# Reshaping a Three-Helix Contact Surface on a Phage Tail Assembly Protein

The target is a phage tail assembly protein from Halomonas, and the sequence used may be one domain of it.

Target sequence: MTAKTEANAVEQVTQAATQPATAPGVPTKNVELDTPIKRGKTDITEINVRKPLSGALRGVALVDLLNMDTRSLQKVLPRITEPALTEADCRELDPADLLQLGTAVSNFLLGKRAEG

The binder is a 93-residue miniprotein, and its starting sequence served as the first template.

Starting binder sequence: SESAAMESVRAIAENPAAYSATEIVRALAEFFATRDSESLSKLPKEEIRYLLKLYDRLERDESKVPKRRRESVEVARNILRILAAARADDDDD

Co-folded model of the target and the binder:
């Protein structure tokens, strides 16, 4: 059945939050960008932010992330975004998009549930 | 750019009705994007009050704030409320 599940795979993609193959289990938050990031021929129009685990937070103070400190966000976001942002991408983000991504991080740190 | 962002906030705070909810959300985002934790912790009380006035306007017009931005608006407002409380020896009583 799973091998014949292309239709189910399509449904699974549309309901990704309900599937996982025991897979990551790490909560994620989808963030739509006001200003797409250019990547060659394609544009990144949305970013999935993973809940940062202790390894992703190394070298960064939690209080700085909770205050939306831009330097701290620029260090953490590359570690927890999909597609992965570079630090250069983070420095060039639209301010509204940076705040939205920082909000996703802050909510994870405060224990709030992710909402896509 | 910090002073330019704050000047925009001040202009809106002086005449909020002249600006759309989207314009206010954007001005607030610009404000936060130009500052780090240290500069936020040093904001004068008056500047915090201007910022909170913009958030009060957004609360009154919540339906006109894009749905995807409402959560970030709330989180940013809470940062300012905490800062205001920290500054307000006279205001917290």
């Amino acid at each position: 059945m799973t091998a014949k599940t292309e239709a189910n795979a399509v449904e699974q993609v549309t309901q990704a939050a309900t599937q996982p193959a025991t897979a990551p289990g790490v909560p994620t938050k989808n963030v739509e960008l006001d200003t797409p990031i250019k990547r060659g021929k394609t544009d990144i129009t949305e970013i999935n932010v993973r809940k940062p685990l202790s390894g992703a937070l190394r070298g960064v103070a939690l209080v700085d992330l909770l205050n939306m400190d831009t330097r701290s966000l620029q260090k953490v976001l590359p570690r927890i975004t999909e597609p992965a942002l570079t630090e250069a991408d983070c420095r060039e983000l639209d301010p509204a998009d940076l705040l939205q991504l920082g909000t996703a991080v802050s909510n994870f740190l405060l224990g709030k549930r992710a909402e896509g | 750019s910090e002073s330019a962002a704050m000047e925009s906030v001040r202009a809106i705070a002086e005449n909020p009705a002249a600006y759309s909810a989207t314009e206010i959300v954007r001005a607030l985002a610009e404000f936060f994007a130009t500052r780090d934790s240290e500069s936020l912790s040093k904001l004068p009380k008056e500047e915090i009050r201007y910022l909170l006035k913009l958030y009060d306007r957004l609360e009154r017009d919540e339906s006109k704030v894009p749905k995807r931005r409402r959560e970030s608006v709330e989180v940013a407002r809470n940062i300012l409320r905490i800062l205001a409380a920290a500054r307000a020896d006279d205001d917290d009583d």

Every structure and every outcome below came from computation, not from the bench, and any of them could be mistaken.

The modeled site on the target had two characters. One was acidic, with Glu32, Asp34, Asp64, Asp69, Asp94 and Asp97 spread around it. The other was a patch of small, greasy or mildly polar residues: Pro95, Ala96, Leu99, Gln100, Thr103 and, nearby, Asn67.

The binder met this site with three helices. From its second helix, Arg26 formed a salt bridge with target Asp94, while Ala29, Glu30, Phe32 and Ala33 lay against Pro95, Ala96 and Leu99. A short loop led into the third helix, where Ser37 hydrogen-bonded to target Asp64 and Leu40 rested on Asn67. From the fifth helix, Arg68 and Arg69 reached target acids, and Glu71, Ser72, Val75 and Ile79 continued the contact along Thr103, Asn107 and Asn67.

Each step made one substitution in the current template and compared the result with that template. A variant predicted to be better became the new template; otherwise the template stayed as it was.

## The loop at 36 and the inner face of the second helix

The first step was Asp36 to Thr, in the loop before the third helix. The change was predicted to help binding, and it was carried forward. Asp36 had sat close to target Asp69, two negative charges side by side. Thr36 packed against Asp69 instead, and the neighboring binder Arg35 gained backbone hydrogen bonds to target Thr70. Removing the like-charge clash probably accounts for at least part of the gain.

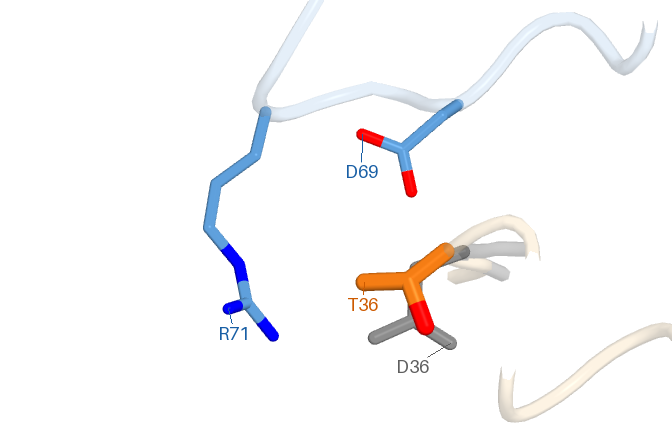
Asp36 to Thr, with the old side chain in gray, the new one in orange and target residues Asp69 and Arg71 in blue. These views use one predicted model apiece and draw its polar contacts as dashes; only those that persist from model to model count as bonds in the text.

The second step was Ala33 to Val, on the second helix. The predicted effect on target engagement was a large reduction relative to the template, so Ala33 stayed. Ala33 had packed on target Pro95. Val33 kept that contact and added Leu98, but a backbone hydrogen bond between Arg35 and Thr70 disappeared, as did a salt bridge from Arg68 to Glu32. The bulkier side chain may have been too large for a close-fitting spot, costing more around it than it earned.

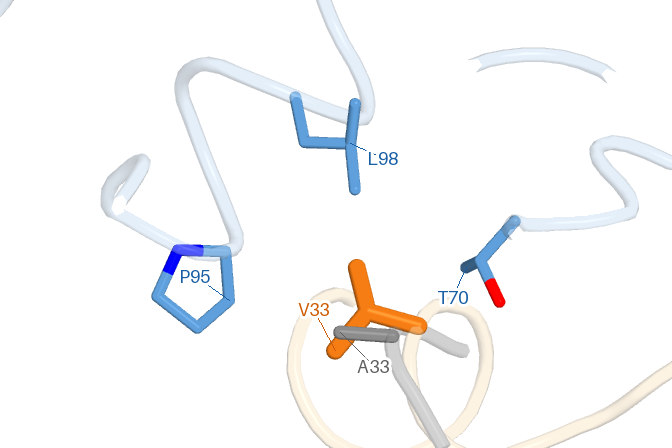
Ala33 to Val, drawn with target residues Thr70, Pro95 and Leu98.

## The fifth helix along Thr103 and Asn107

Next came Glu71 to Thr, on the fifth helix. Predicted affinity for the target worsened by a wide margin, and the template was kept. Glu71 had packed on target Thr103 and hydrogen-bonded to Asn107. The model could not place Thr71 reliably, so its contacts cannot be read. What is certain is that the substitution removed a negative charge and shortened the side chain, and the lost charge is a likely contributor.

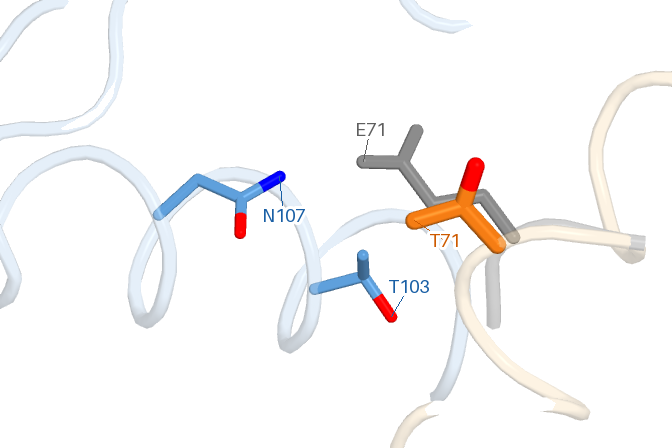
Glu71 to Thr, laid onto the earlier design's pose, with target residues Thr103 and Asn107.

One turn further along the same helix, the next step was Val75 to Phe. The interaction between the target and this variant was predicted to be essentially unaffected, and Val75 remained in the template. Val75 had packed on Thr103 alone. Phe75 spread over Leu66, Met68, Thr103, Ser106 and Leu110, a much broader greasy contact, while Arg68 lost its salt bridge with Glu32. The added contact and the lost charge pair may have roughly offset each other.

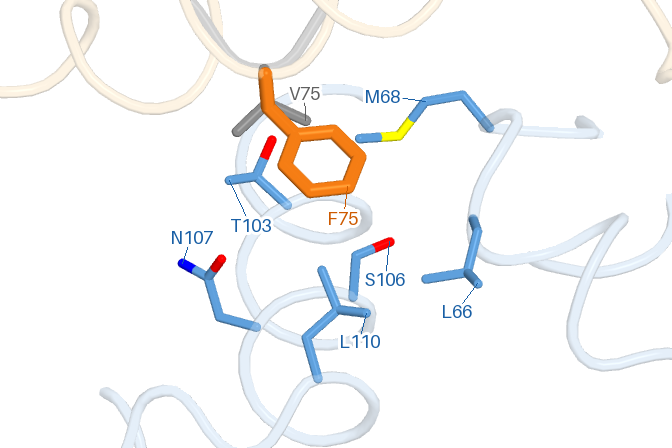
Val75 to Phe, shown with target residues Leu66, Met68, Thr103, Ser106, Asn107 and Leu110.

The following step returned to position 71 with Glu71 to Asp. In predicted binding there was no real change from the template, which therefore kept Glu71. Asp71 is one carbon shorter, and it only grazed Thr103 and Asn107, where Glu71 had packed and hydrogen-bonded. Weaker contacts without a predicted penalty suggest that the negative charge, which Asp preserves and Thr does not, matters more here than the exact reach.

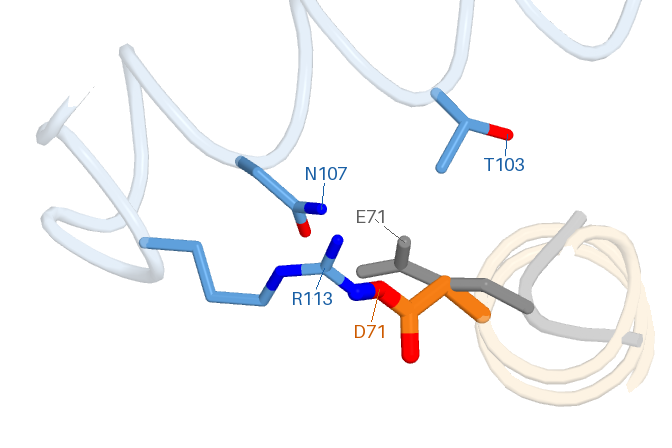
Glu71 to Asp, drawn with target residues Thr103, Asn107 and Arg113.

## The second helix over Pro95, Ala96 and Leu99

The next substitution was Glu30 to Gly, on the second helix. Carrying it, the binder was predicted to be improved in binding relative to the template, and Gly30 joined Thr36 in the new one. Glu30 had packed on target Pro95, whereas Gly30, with no side chain, made only slight contact there. Elsewhere, the Arg68 side chain gained a hydrogen bond to the backbone of Glu32, and Ser72 lost its packing on Gln100. The contacts do not clearly explain the gain, though removing a negative charge from beside an acidic stretch of the target may have helped.

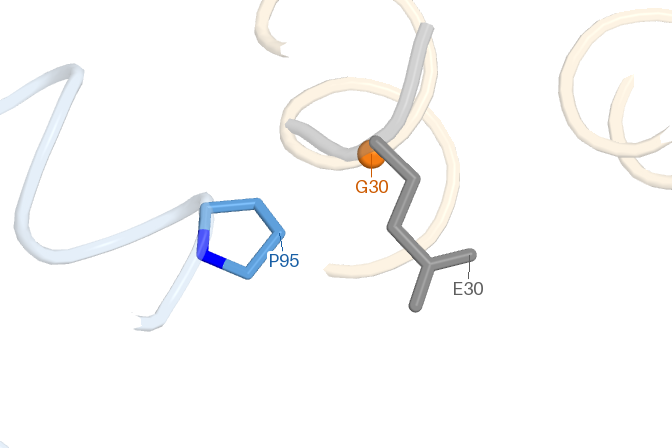
Glu30 to Gly, shown with target residue Pro95.

One position back, the next step was Ala29 to Leu. The change was predicted to hurt binding badly, and it was not kept. In the template, Ala29 packed on Pro95, Ala96 and Leu99. Leu29 held on to Ala96 and Leu99 but lost Pro95, and Ser72 on the fifth helix let go of Thr103. As at position 33, the larger side chain probably did not fit the close approach between the helix and the target.

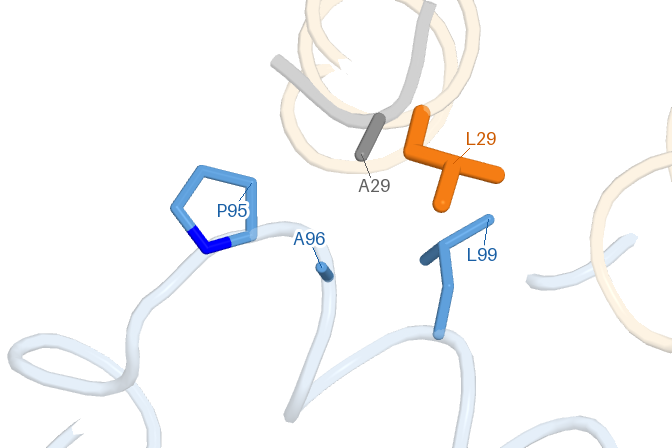
Ala29 to Leu, drawn with target residues Pro95, Ala96 and Leu99.

Phe32 to Ile followed on the same helix. The predicted effect on target engagement was again a steep reduction relative to the template, so Phe32 stayed. Phe32 had packed on target Leu99. Ile32 made only loose contact with Leu99, Met68 and Thr70, and Ala29 lost its packing on Pro95. Ile is greasy too, but it is smaller and has no aromatic ring, so it probably filled the space beside Leu99 less well.

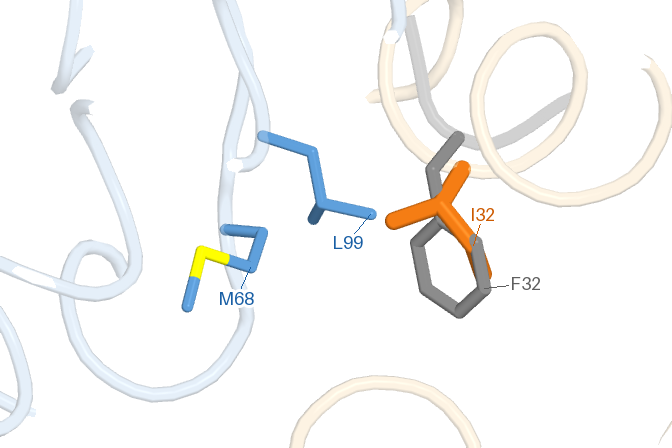
Phe32 to Ile, shown with target residues Met68 and Leu99.

## Charge and size across the three helices

Position 71 was then tried with the opposite charge, Glu71 to Lys. Predicted affinity worsened severely, and Glu71 was retained. The packing on Thr103 and the hydrogen bond to Asn107 belonged to Glu71; Lys71 had no reliably modeled position to compare with them. Target Lys29 and Arg113 lie in this neighborhood, so a positive side chain could meet repulsion where a negative one would be welcome. That reading also fits the Thr and Asp variants.

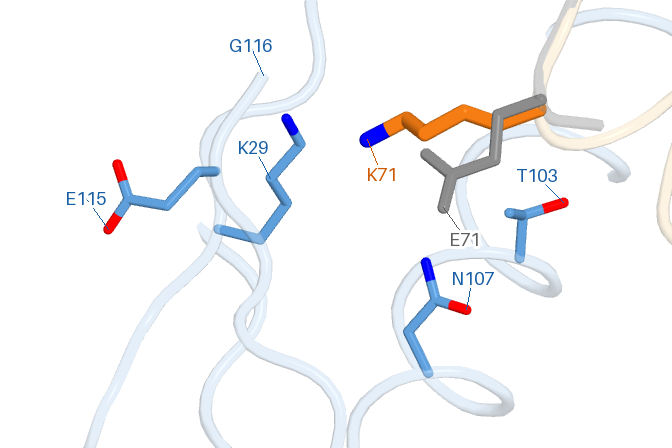
Glu71 to Lys, laid onto the earlier design's pose, with target residues Lys29, Thr103, Asn107, Glu115 and Gly116.

Ser37 to Glu came next, at the start of the third helix. The interaction between the target and this variant was predicted to suffer greatly, and Ser37 stayed in place. Ser37 had hydrogen-bonded to target Asp64 through its side chain and to Asp69 through its backbone. The placement of Glu37 was too uncertain to interpret, but putting a negative charge between two target acids would be expected to cause repulsion.

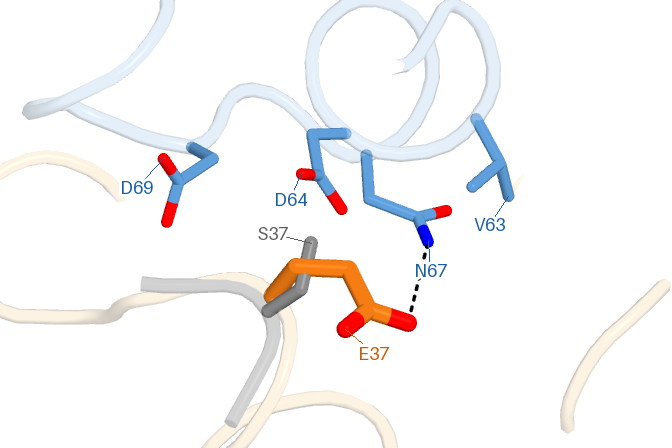
Ser37 to Glu, drawn with target residues Val63, Asp64, Asn67 and Asp69.

At the near end of the second helix, the next step was Arg26 to Met. In predicted binding this was a plain regression from the template, and Arg26 was kept. Arg26 had formed salt bridges with target Asp34 and Asp94. Met26 packed on Ala96 instead, and Ala29 lost its contact with Leu99. An uncharged side chain cannot pair with the two acids, and the new greasy contact probably did not make up for that.

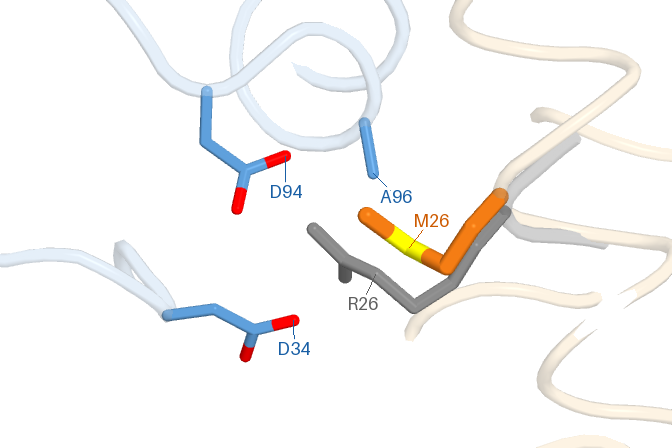
Arg26 to Met, shown with target residues Asp34, Asp94 and Ala96.

Ala33 to Ser then revisited the position where Val had been tried. Carrying it, the binder was predicted to be about unchanged in binding, and the template kept Ala33. Both Ala33 and Ser33 packed on target Pro95. Ser is only slightly larger than Ala, so this result, beside that of Val, suggests that small size matters more here than whether the residue is greasy or polar.

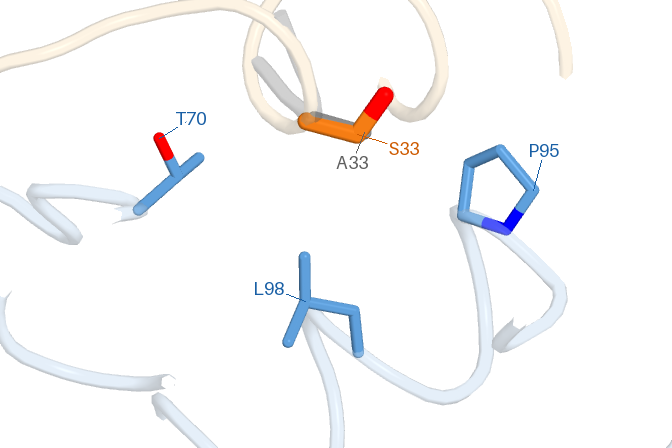
Ala33 to Ser, drawn with target residues Thr70, Pro95 and Leu98.

On the third helix, the next step was Leu40 to Glu. The change was predicted to hurt binding heavily, and Leu40 stayed. Leu40 had touched target Asn67 only lightly, and Glu40 kept no lasting contact with the target. Around it, Arg35, Ser37 and Ser72 gained contacts, while Ala29 lost Leu99 and Thr36 lost Asp69. This mixed picture does not account for so large a drop, though a negative charge is a poor match for a site rich in acids.

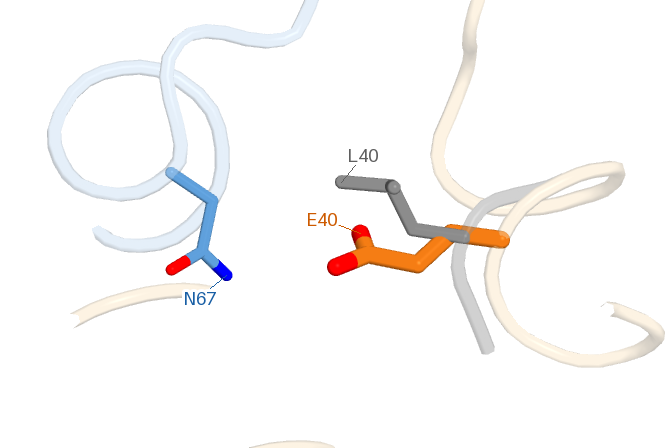
Leu40 to Glu, shown with target residue Asn67.

Ala29 to Gln tested a polar side chain at a position already tried with Leu. The predicted effect on target engagement was a severe reduction relative to the template, and Ala29 remained. Ala29 had packed on Pro95, Ala96 and Leu99, but the model gave no dependable position for Gln29. Leu and Gln differ in polarity yet both are much larger than Ala, so bulk is the likelier common problem.

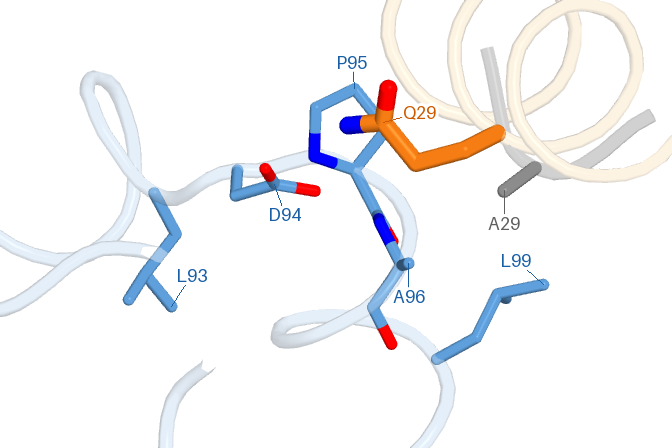
Ala29 to Gln, laid onto the earlier design's pose, with target residues Leu93, Asp94, Pro95, Ala96 and Leu99.

## The basic start of the fifth helix and the third helix beside it

Arg69 to Lys was the next step, at the start of the fifth helix. Predicted affinity for the target worsened plainly, and Arg69 was kept. Arg69 had formed salt bridges with target Asp34 and Asp97, hydrogen-bonded to the backbone of Ala96, and packed on Ala96 and Gln100. Lys69 retained only Asp34 and Gln100. Both residues are positive, but Arg has a larger, hydrogen-bond-rich end group, which probably let it serve several partners at once.

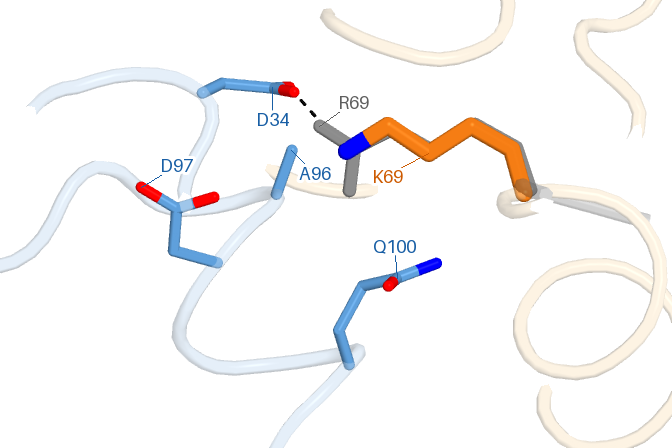
Arg69 to Lys, drawn with target residues Asp34, Ala96, Asp97 and Gln100.

The same exchange was made next door, Arg68 to Lys. The interaction between the target and this variant was predicted to benefit, and Lys68 entered the template alongside Thr36 and Gly30. Lys68 kept every contact Arg68 had made: the side-chain hydrogen bond to the backbone of Glu32, the salt bridge with Asp34, and the hydrogen bond from its own backbone to Gln100. Ala29 lost its packing on Leu99. The contacts therefore show why the swap was tolerated, but not why it was favored.

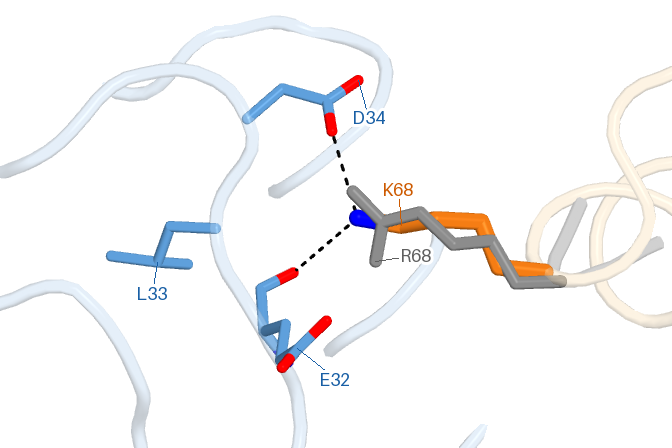
Arg68 to Lys, shown with target residues Glu32, Leu33 and Asp34.

Farther along the fifth helix, the next step was Asn78 to Arg. In predicted binding it was a regression from the template, and Asn78 stayed. Asn78 had made no lasting contact with the target. Arg78 came close to target Lys112, placing two positive charges near each other, and that repulsion is a reasonable explanation for the loss.

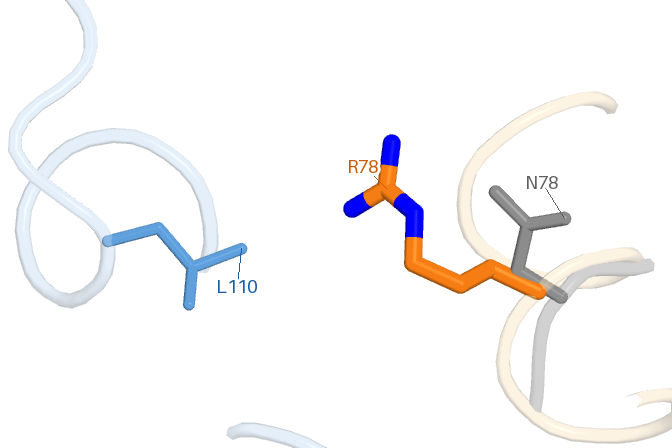
Asn78 to Arg, drawn with target residue Leu110.

Leu40 to Arg returned to the third helix. Carrying it, the binder was predicted to be impaired in binding relative to the template, so Leu40 was kept. Arg40 gained a side-chain hydrogen bond to the backbone of Asn67, where Leu40 had made only light contact, but a backbone hydrogen bond between Arg35 and Thr70 was lost. Since Glu and Arg both did worse here, the position seems to prefer a greasy residue over a charged one of either sign.

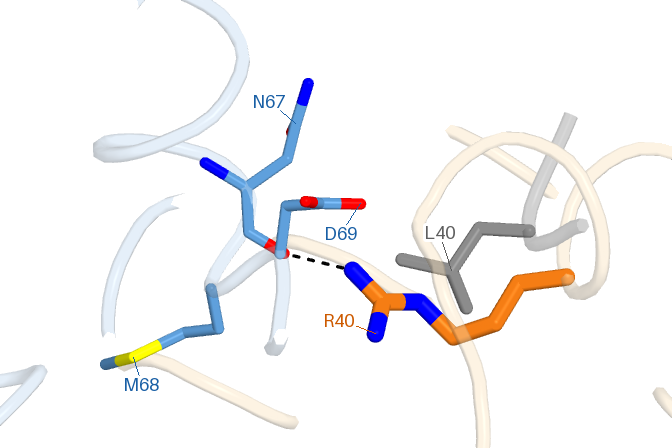
Leu40 to Arg, shown with target residues Asn67, Met68 and Asp69.

## The finished interface

The best design carried three substitutions relative to the start: Asp36 to Thr, Glu30 to Gly and Arg68 to Lys.

Final binder sequence: SESAAMESVRAIAENPAAYSATEIVRALAGFFATRTSESLSKLPKEEIRYLLKLYDRLERDESKVPKKRRESVEVARNILRILAAARADDDDD

It was predicted to bind far better than the starting design, and its interface was modeled with confidence. Thr36 packed on target Asp69 and Arg71, Lys68 held Glu32 and Asp34, and Glu71 now paired with Arg113 while still reaching Thr103 and Asn107.

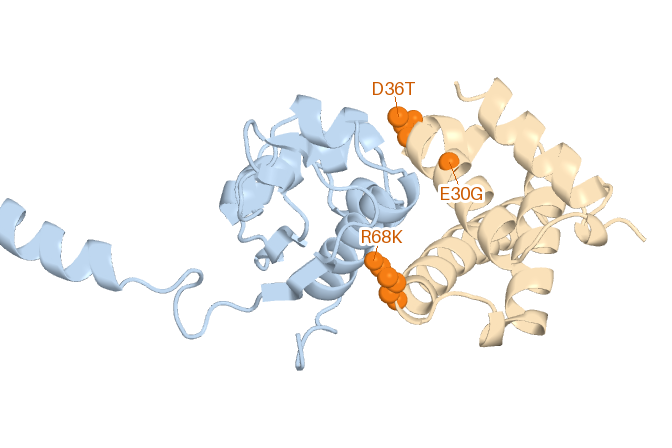
The whole final complex, with the target in pale blue, the binder in pale orange and the side chains that differ from the start as orange spheres.

## What this target wants from a binder

The predictions favored a binder that answers the target's acids with well-placed positive charge. Arg26 suited Asp34 and Asp94, and Arg69 did better than Lys beside Asp34, Ala96 and Asp97. At position 68, Lys was favored over Arg, for reasons the contacts leave open.

Against Pro95, Ala96 and Leu99, the second helix appeared to need small residues at 29 and 33, with an aromatic Phe at 32. Larger side chains at 29 and 33 were predicted to be costly, while Ser at 33 was tolerated. Gly at 30 was favored, though no other replacement was tried there to show why.

Near Asp64 and Asp69, the predictions favored uncharged side chains: Thr at 36, Ser at 37 and Leu at 40. New acids at 37 and 40 are best avoided. Position 71 was the exception to the basic theme, favoring Glu or Asp close to target residues that include Lys29 and Arg113. Positive charge was not welcome everywhere either, as Lys71, Arg78 and Arg40 showed. Position 75 accepted either Val or Phe, so broader greasy contact there offered no clear predicted advantage.